# Designing a minibinder for a DUF5348 protein

The target is a DUF5348 domain-containing protein from Bacillaceae.

Target sequence: MKNSEGNFDDMPVGEIISYEHFLYLLDTGREIEFYFNNKEYFIGHHKEGRVLWQKQIQLSDYYNGDNRILLDTFKIESVTLRELINKEHLKISTVF

Starting binder: SLTEEELEEARRIVRAFSSGEISDEEKKEALKRLYKRVIEEALEELGASSPYQFHEIRRQAKKGFFGVMKNNPRAREILREAIKEVRDQ

This is the structural model for those sequences.
């Protein structure tokens, strides 16, 4: 399988991106805003770790480990982020 | 969001990336100071009574800084390091 990390946009605003692209953003320290079903979500990176928000609603515990595990653990409506990304349900809004 | 004065200060720091007058470390330290100041001023004006409100203030500040640096990838990389260091303090 080709390594496509060297071609990943660091700010893919408005795009639906692959799992590997999403993982690249997390592994390079980014915070990500994205849409799912017309609602905005935010993967923040705070002193306590990474965490998933929908506005004022905290959707996950703080997590400080491997981002592949993060994507298997963080969920929206009982579906993991990995599955939502692979099904092309997430659209990037902003990347910090 | 950043005030016009803060935006002008951020733009001046970005222009220093092309001039060579200050080191990248000095630029990062200037951005850290400005980022902290923007957050402190917003906290005084708006308040934050929940983790969400605190994170929202920080998120809006970041949107302002990244807007100023939209066409300067090197500035964005240094800004990210500045933000990370402030977060970890």
């Amino acid at each position: 399988m080709k390594n496509s990390e060297g071609n990943f946009d660091d700010m893919p605003v408005g795009e639906i991106i692959s799992y590997e692209h999403f993982l690249y953003l997390l592994d390079t320290g980014r915070e990500i805003e994205f849409y799912f079903n017309n609602k905005e979500y935010f993967i923040g990176h705070h002193k306590e770790g990474r965490v998933l928000w929908q506005k004022q609603i905290q959707l996950s515990d703080y997590y400080n480990g491997d981002n592949r595990i993060l994507l298997d653990t963080f969920k929206i409506e009982s579906v993991t982020l990995r599955e939502l990304i692979n099904k092309e349900h997430l659209k990037i809004s902003t990347v910090f | 969001s950043l005030t016009e004065e803060e935006l002008e200060e951020a733009r001046r720091i970005v222009r220093a990336f092309s001039s060579g007058e200050i080191s990248d470390e000095e630029k990062k330290e200037a951005l850290k100071r400005l980022y902290k100041r923007v957050i402190e001023e917003a906290l005084e004006e708006l308040g934050a009574s929940s983790p969400y409100q605190f994170h929202e203030i920080r998120r809006q500040a970041k949107k302002g800084f990244f807007g100023v640096m939209k066409n300067n990838p090197r500035a964005r990389e240094i800004l990210r390091e500045a933000i990370k260091e402030v977060r970890d303090q």

Every structure and binding effect here comes from computational prediction, and none is measured.

## Helices 3 and 4

On a quick pass, changing binder Tyr52 to His and Arg76 to Asn seems to hurt predicted binding. His52 trades target Lys55 for Trp53. Asn76 loses the salt bridge to target Asp10 and the contact with Met11, and binder Arg80 also lets go of Asp10. Lost charge pairing may be the cost. The starting binder remains the template, the best design so far.

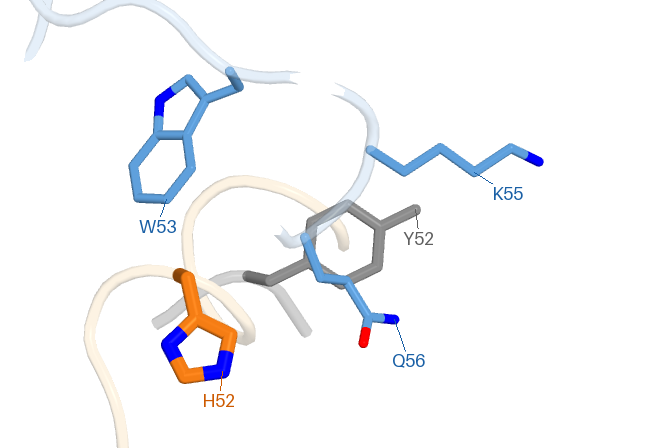
Tyr52 to His near target Trp53, Lys55 and Gln56, with the old side chain gray, the new one orange and target residues blue. Here and below, any dashes link polar atoms that lie close in one sampled model; the text follows the consensus of the predictions, so the two can differ.

Introduced together, Arg59 to Tyr, Arg76 to Met, Asp88 to Gly and Gln89 to Trp severely compromise predicted affinity. This design cannot be placed reliably, so its contacts are unknown. Removing the arginines that pair with target Glu33 and Asp10 is a plausible cause.

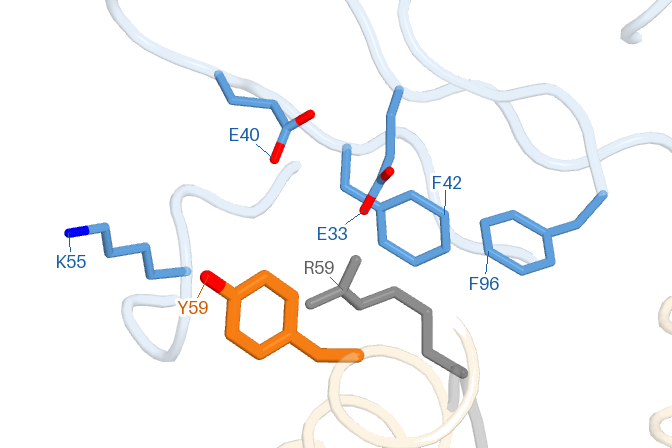
Arg59 to Tyr, with target Glu33, Glu40, Phe42 and Phe96.

Combining Ala30 to Leu, Phe54 to Lys, Lys63 to Arg and Phe65 to Met appears to improve modelled binding, and this design becomes the template. Arg63 keeps target Glu33 and Phe96 and adds a salt bridge to Glu40. The other substituted residues make no lasting target contact, but contacts also shift at binder Tyr52 and His55, so the credit belongs to the set.

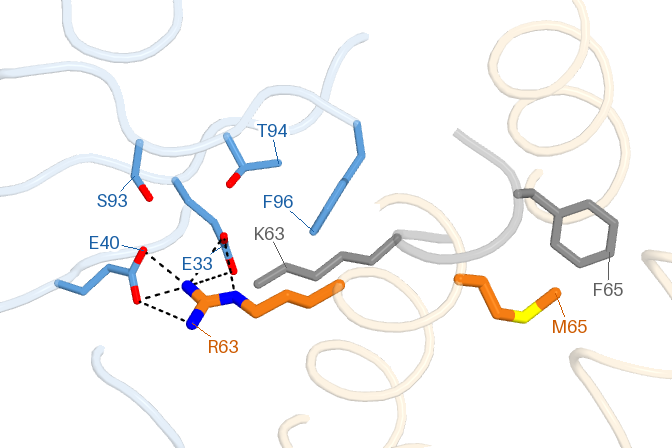
Lys63 to Arg and Phe65 to Met, with target Glu33, Glu40 and Phe96.

Basically, Lys62 to Ile plus Arg87 to Tyr pushes predicted binding sharply downward. In the template, Lys62 pairs with target Glu31 and Arg87 hydrogen-bonds to the backbone of target His45. The new design has no dependable placement, so blaming the loss of those interactions is an inference.

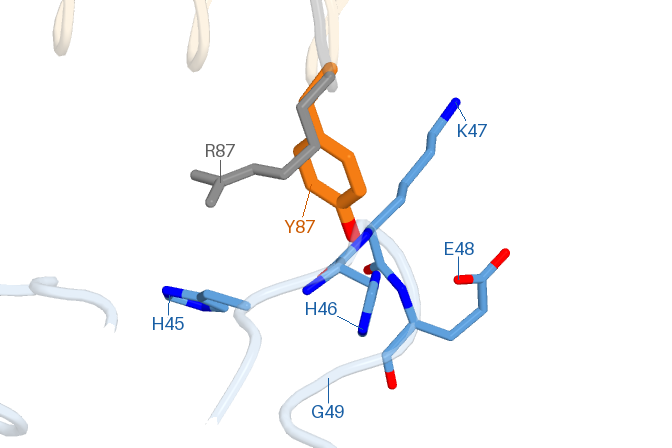
Arg87 to Tyr overlaid on the template's pose, near target His45, His46 and Lys47.

## Helix 3 and the target's strands

At first look, Tyr52 to Gly with His55 to Gln seems to help predicted binding, and both enter the template. Gly52 only grazes target Trp53 and Gln56, where tyrosine lay against them. Gln55 stays against target Phe42 and Trp53 but drops a hydrogen bond to the Lys55 backbone. These losses don't explain the gain, though elsewhere binder Arg59 settles against target Glu33 and binder Gln89 hydrogen-bonds to target Lys47.

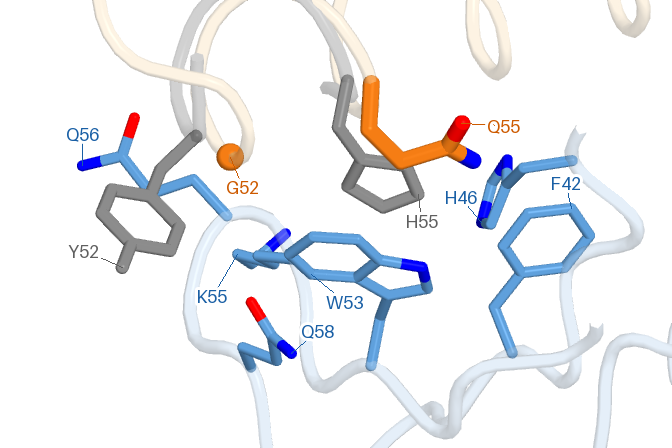
His55 to Gln and Tyr52 to Gly, with target Phe42, Trp53, Lys55 and Gln56.

Put into this template, Gln55 to Asp, Glu56 to Asp, Arg76 to Lys and Arg87 to Asp give a much lower computed affinity. Asp55 gains hydrogen bonds to target His46 and Trp53. However, Asp87 gives up target His45, His46 and Lys47 and sits near Glu31, where repulsion between the acids may add to the loss.

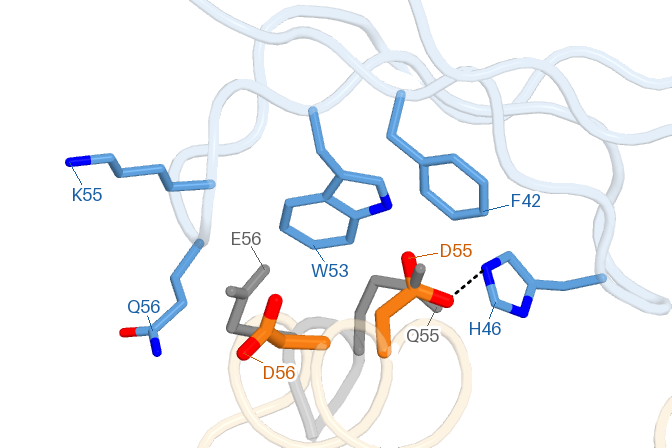
Gln55 to Asp and Glu56 to Asp, with target Phe42, His46, Trp53 and Gln56.

Gln55 to Tyr with Arg59 to His appears to impair modelled binding badly. Tyr55 touches more of the target, adding His46 and Lys55, while His59 offers a hydrogen bond to target Glu33 in place of salt bridges to Glu33 and Glu40. A shorter, mostly neutral side chain probably suits this acidic patch poorly.

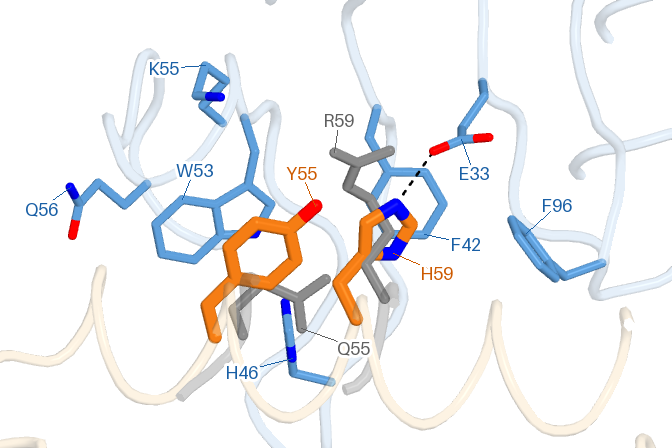
Arg59 to His and Gln55 to Tyr, with target Glu33, Phe42, His46 and Trp53.

Gln53 to Leu plus Arg63 to Ser pushes expected binding downward. Leu53 rests more fully on target Gln56, but Ser63 keeps only target Phe96, losing Glu33 and Glu40. Binder Arg59 also loses its bridge to Glu40, again suggesting that this patch favors long, positive side chains.

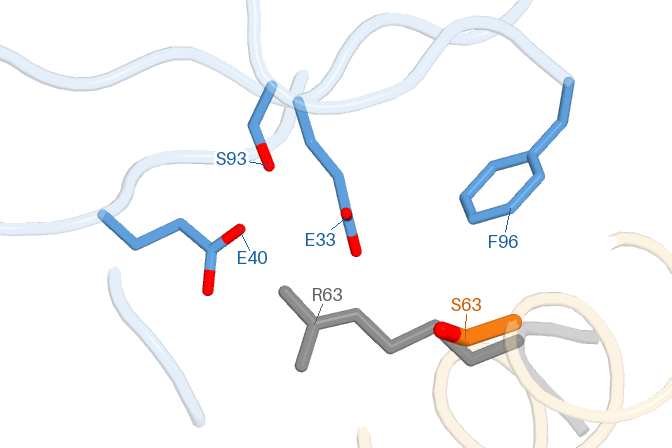
Arg63 to Ser, with target Glu33, Glu40 and Phe96.

## The end of helix 4 and the patch around target Phe96

A quick check of Arg80 to Glu with Arg87 to Tyr suggests a large drop in predicted binding. Glu80 turns a like-charge encounter with target Arg30 into a salt bridge, but Tyr87 loses hold of the target's His45 to Lys47 stretch. The new charge pair apparently cannot compensate.

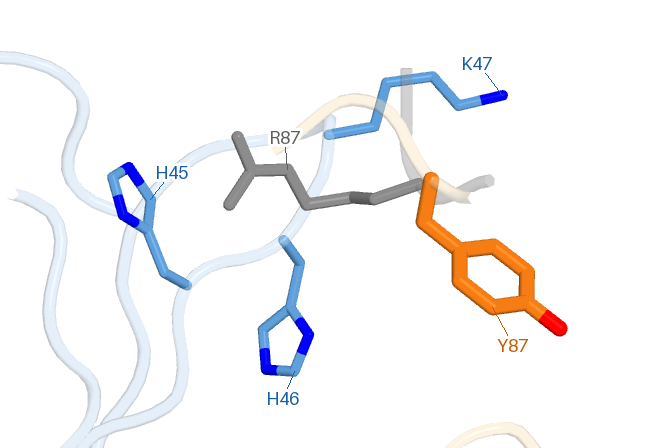
Arg87 to Tyr, with target His45, His46 and Lys47.

Introduced as a pair, Arg80 to Met and Arg87 to Glu reduce predicted affinity. Met80 lies against target Arg30 without the charge conflict, while Glu87 finds no lasting partner. As in the previous design, relief near Arg30 comes alongside lost contact around target His45.

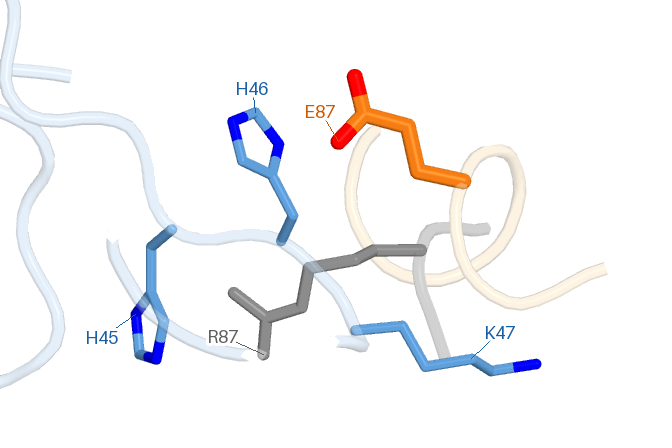
Arg87 to Glu, with target His45, His46 and Lys47.

Arg59 to Gln with Phe66 to His appears to weaken computed binding. His66 still meets target Phe96. Gln59 keeps target Phe42 and hydrogen-bonds to Glu33, but a neutral amide cannot form arginine's salt bridges. Either the missing charge or the more polar ring at 66 could be responsible.

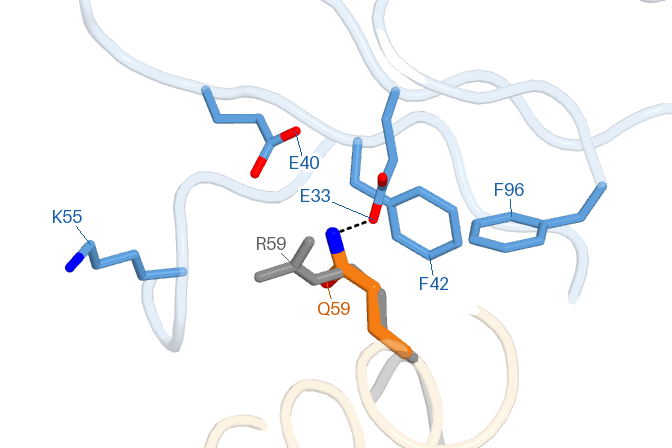
Arg59 to Gln, with target Glu33, Glu40 and Phe42.

In short, Phe66 to Val plus Arg87 to Tyr sends predicted binding downward. The smaller Val66 still reaches target Phe96, but Tyr87 only brushes target Glu31 and His45, and binder Gln89 loses its backbone hydrogen bond to target Lys47. Tyrosine seems a poor substitute for arginine's flexible reach and hydrogen bonding.

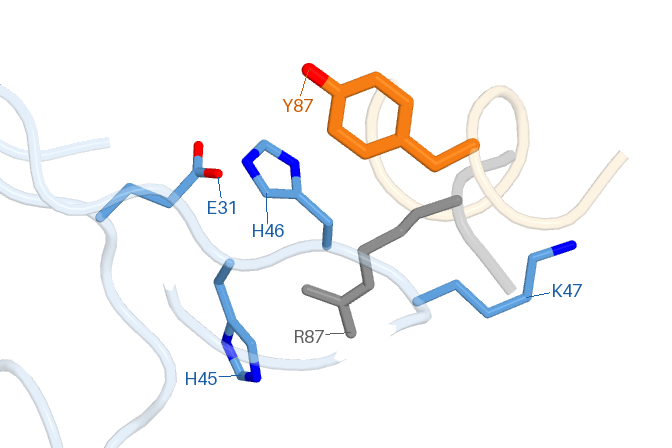
Arg87 to Tyr, with target Glu31, His45, His46 and Lys47.

On a quick pass, Arg63 to Lys with Lys70 to Arg seems binding-neutral in the prediction, so the template stays. Lys63 preserves the bridges to target Glu33 and Glu40 and adds a hydrogen bond to Thr94, while position 70 stays off the interface. Either basic side chain appears workable at 63.

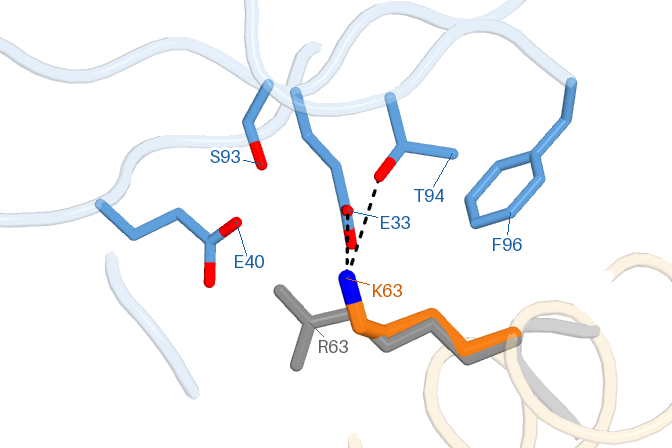
Arg63 to Lys, with target Glu33, Glu40, Thr94 and Phe96.

Built into the binder, Lys62 to Arg and Arg87 to Lys leave predicted affinity heavily compromised. Arg62 keeps the same target partners, Glu31 and Phe96. Lys87 retains the bond to the target's His45 backbone and pairs with Glu31, yet no longer lies along His45, His46 and Lys47. Arginine's flat guanidinium group may matter at 87 beyond its charge, although the substitution at 62 could contribute.

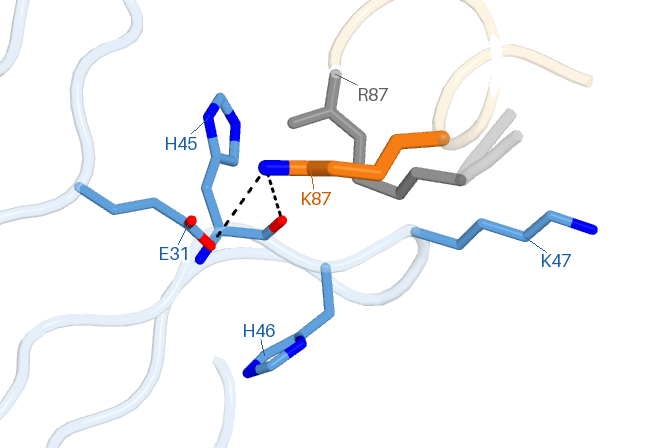
Arg87 to Lys, with target Glu31, His45, His46 and Lys47.

Together, Gly52 to Asp, Gln53 to Asn, Glu56 to Met and Arg87 to Ala appear to impair modelled binding greatly. The binder shifts on the target. Met56 keeps target Gln56, but Asp52, Asn53 and Ala87 make no stable contact. Loosening both helices at once may explain the movement.

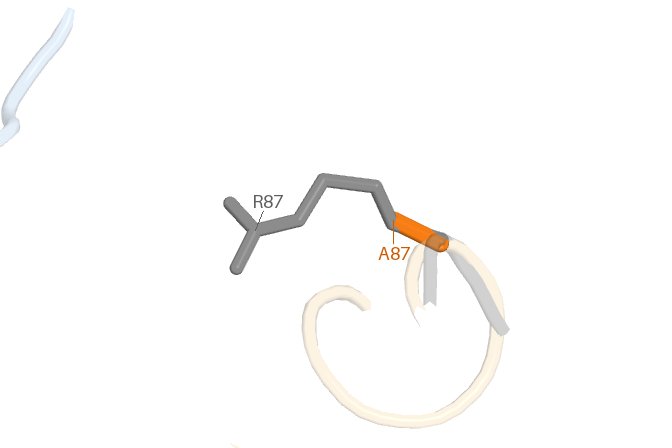
Arg87 to Ala, with the old binder overlaid on the new pose.

Basically, Lys62 to His, Phe66 to Asp, Arg80 to His and Arg87 to Ile drive expected binding far down. His62 loses the bridge to target Glu31, Asp66 leaves target Phe96, and Ile87 touches target His45 and His46 without hydrogen bonding. Binder Arg59 and Arg63 also release target Glu40. Gains such as a bond from His80 to the target's Thr28 backbone seem too small to offset this.

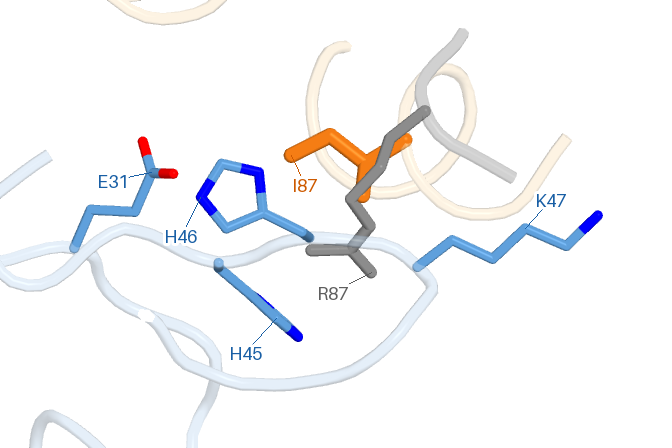
Arg87 to Ile, with target Glu31, His45 and His46.

## In and around the helix 3 and 4 contact surface

A first look at Met69 to Ala with Ile78 to Val suggests stronger predicted binding, and both join the template. Neither position has a lasting target contact before or after. Binder Arg76 settles onto target Met11, while binder Gln55 loses target Phe42 and binder Gln89 loses its bond to target Lys47. The contacts offer no clear explanation; smaller side chains may adjust how the helices sit together.

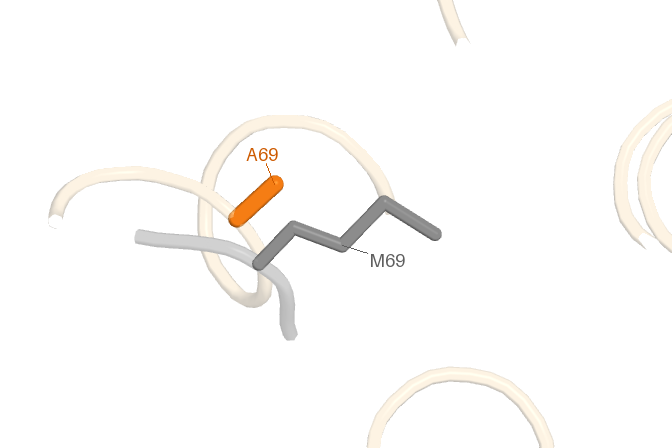
Met69 to Ala, with no target residue near enough to show.

Added to that template, Arg76 to Ser and Asp88 to Val lower computed affinity. Ser76 loses target Asp10 and Met11, much as Asn76 does in the first design, which points to a need for reach and charge. Val88 gives up a faint contact with target Lys47, and binder Arg87 also comes off that residue.

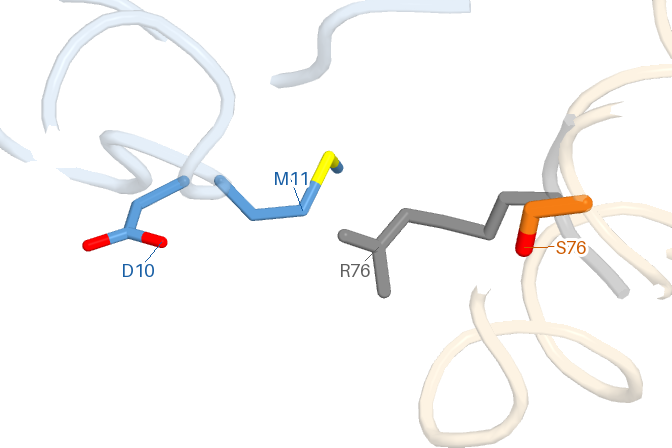
Arg76 to Ser, with target Asp10 and Met11.

Arg63 to Thr with Lys70 to Arg appears to impair predicted binding. Thr63 only skims target Glu33 and Phe96, with no salt bridges, and Arg70 remains out of contact. Since Arg70 is tolerated alongside Lys63 in an earlier design, losing the long, positive side chain at 63 is the likelier cause.

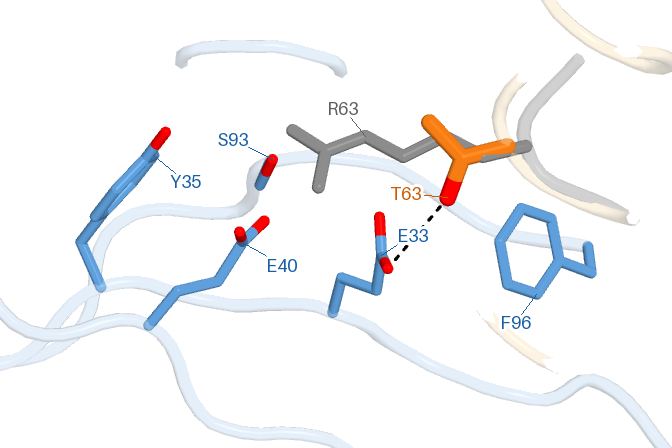
Arg63 to Thr, with target Glu33, Glu40 and Phe96.

## The whole interface

The best design carries Ala30 to Leu, Tyr52 to Gly, Phe54 to Lys, His55 to Gln, Lys63 to Arg, Phe65 to Met, Met69 to Ala and Ile78 to Val. It is predicted to bind far better than the start, with a confidently modelled interface.

Final binder: SLTEEELEEARRIVRAFSSGEISDEEKKELLKRLYKRVIEEALEELGASSPGQKQEIRRQAKRGMFGVAKNNPRAREVLREAIKEVRDQ

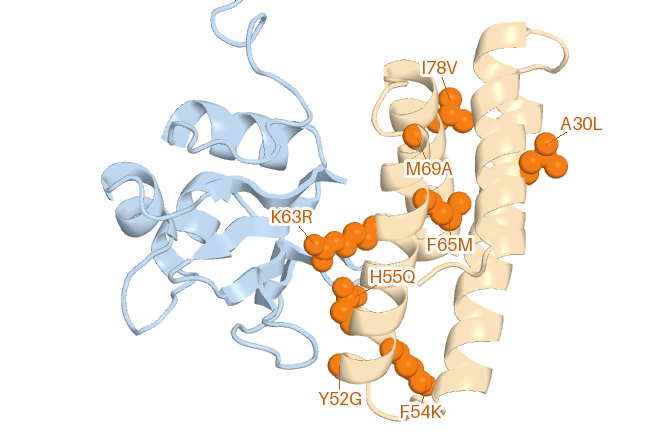
The final complex, with the target pale blue, the binder pale orange and side chains that differ from the start as orange spheres.

The predictions favor long, positive side chains facing this target's acidic residues. On helix 3, that means Arg59 and either Arg or Lys at 63 for target Glu33 and Glu40, plus Lys62 for target Glu31. Binder Phe66 joins positions 62 and 63 around target Phe96, while Gln55 sits against target His46 and Trp53. A large ring at 52 appears dispensable.

On helix 4, they favor Arg76 against target Asp10 and Met11, and Arg87 along target His45 to Lys47. Every design replacing Arg87 fares worse, even with lysine, though each also carries other substitutions.

Avoid short, neutral or acidic replacements at these basic positions, even when the design gains a contact elsewhere. The predicted improvements all keep those positions positive and include changes at the edge of the interface or away from it.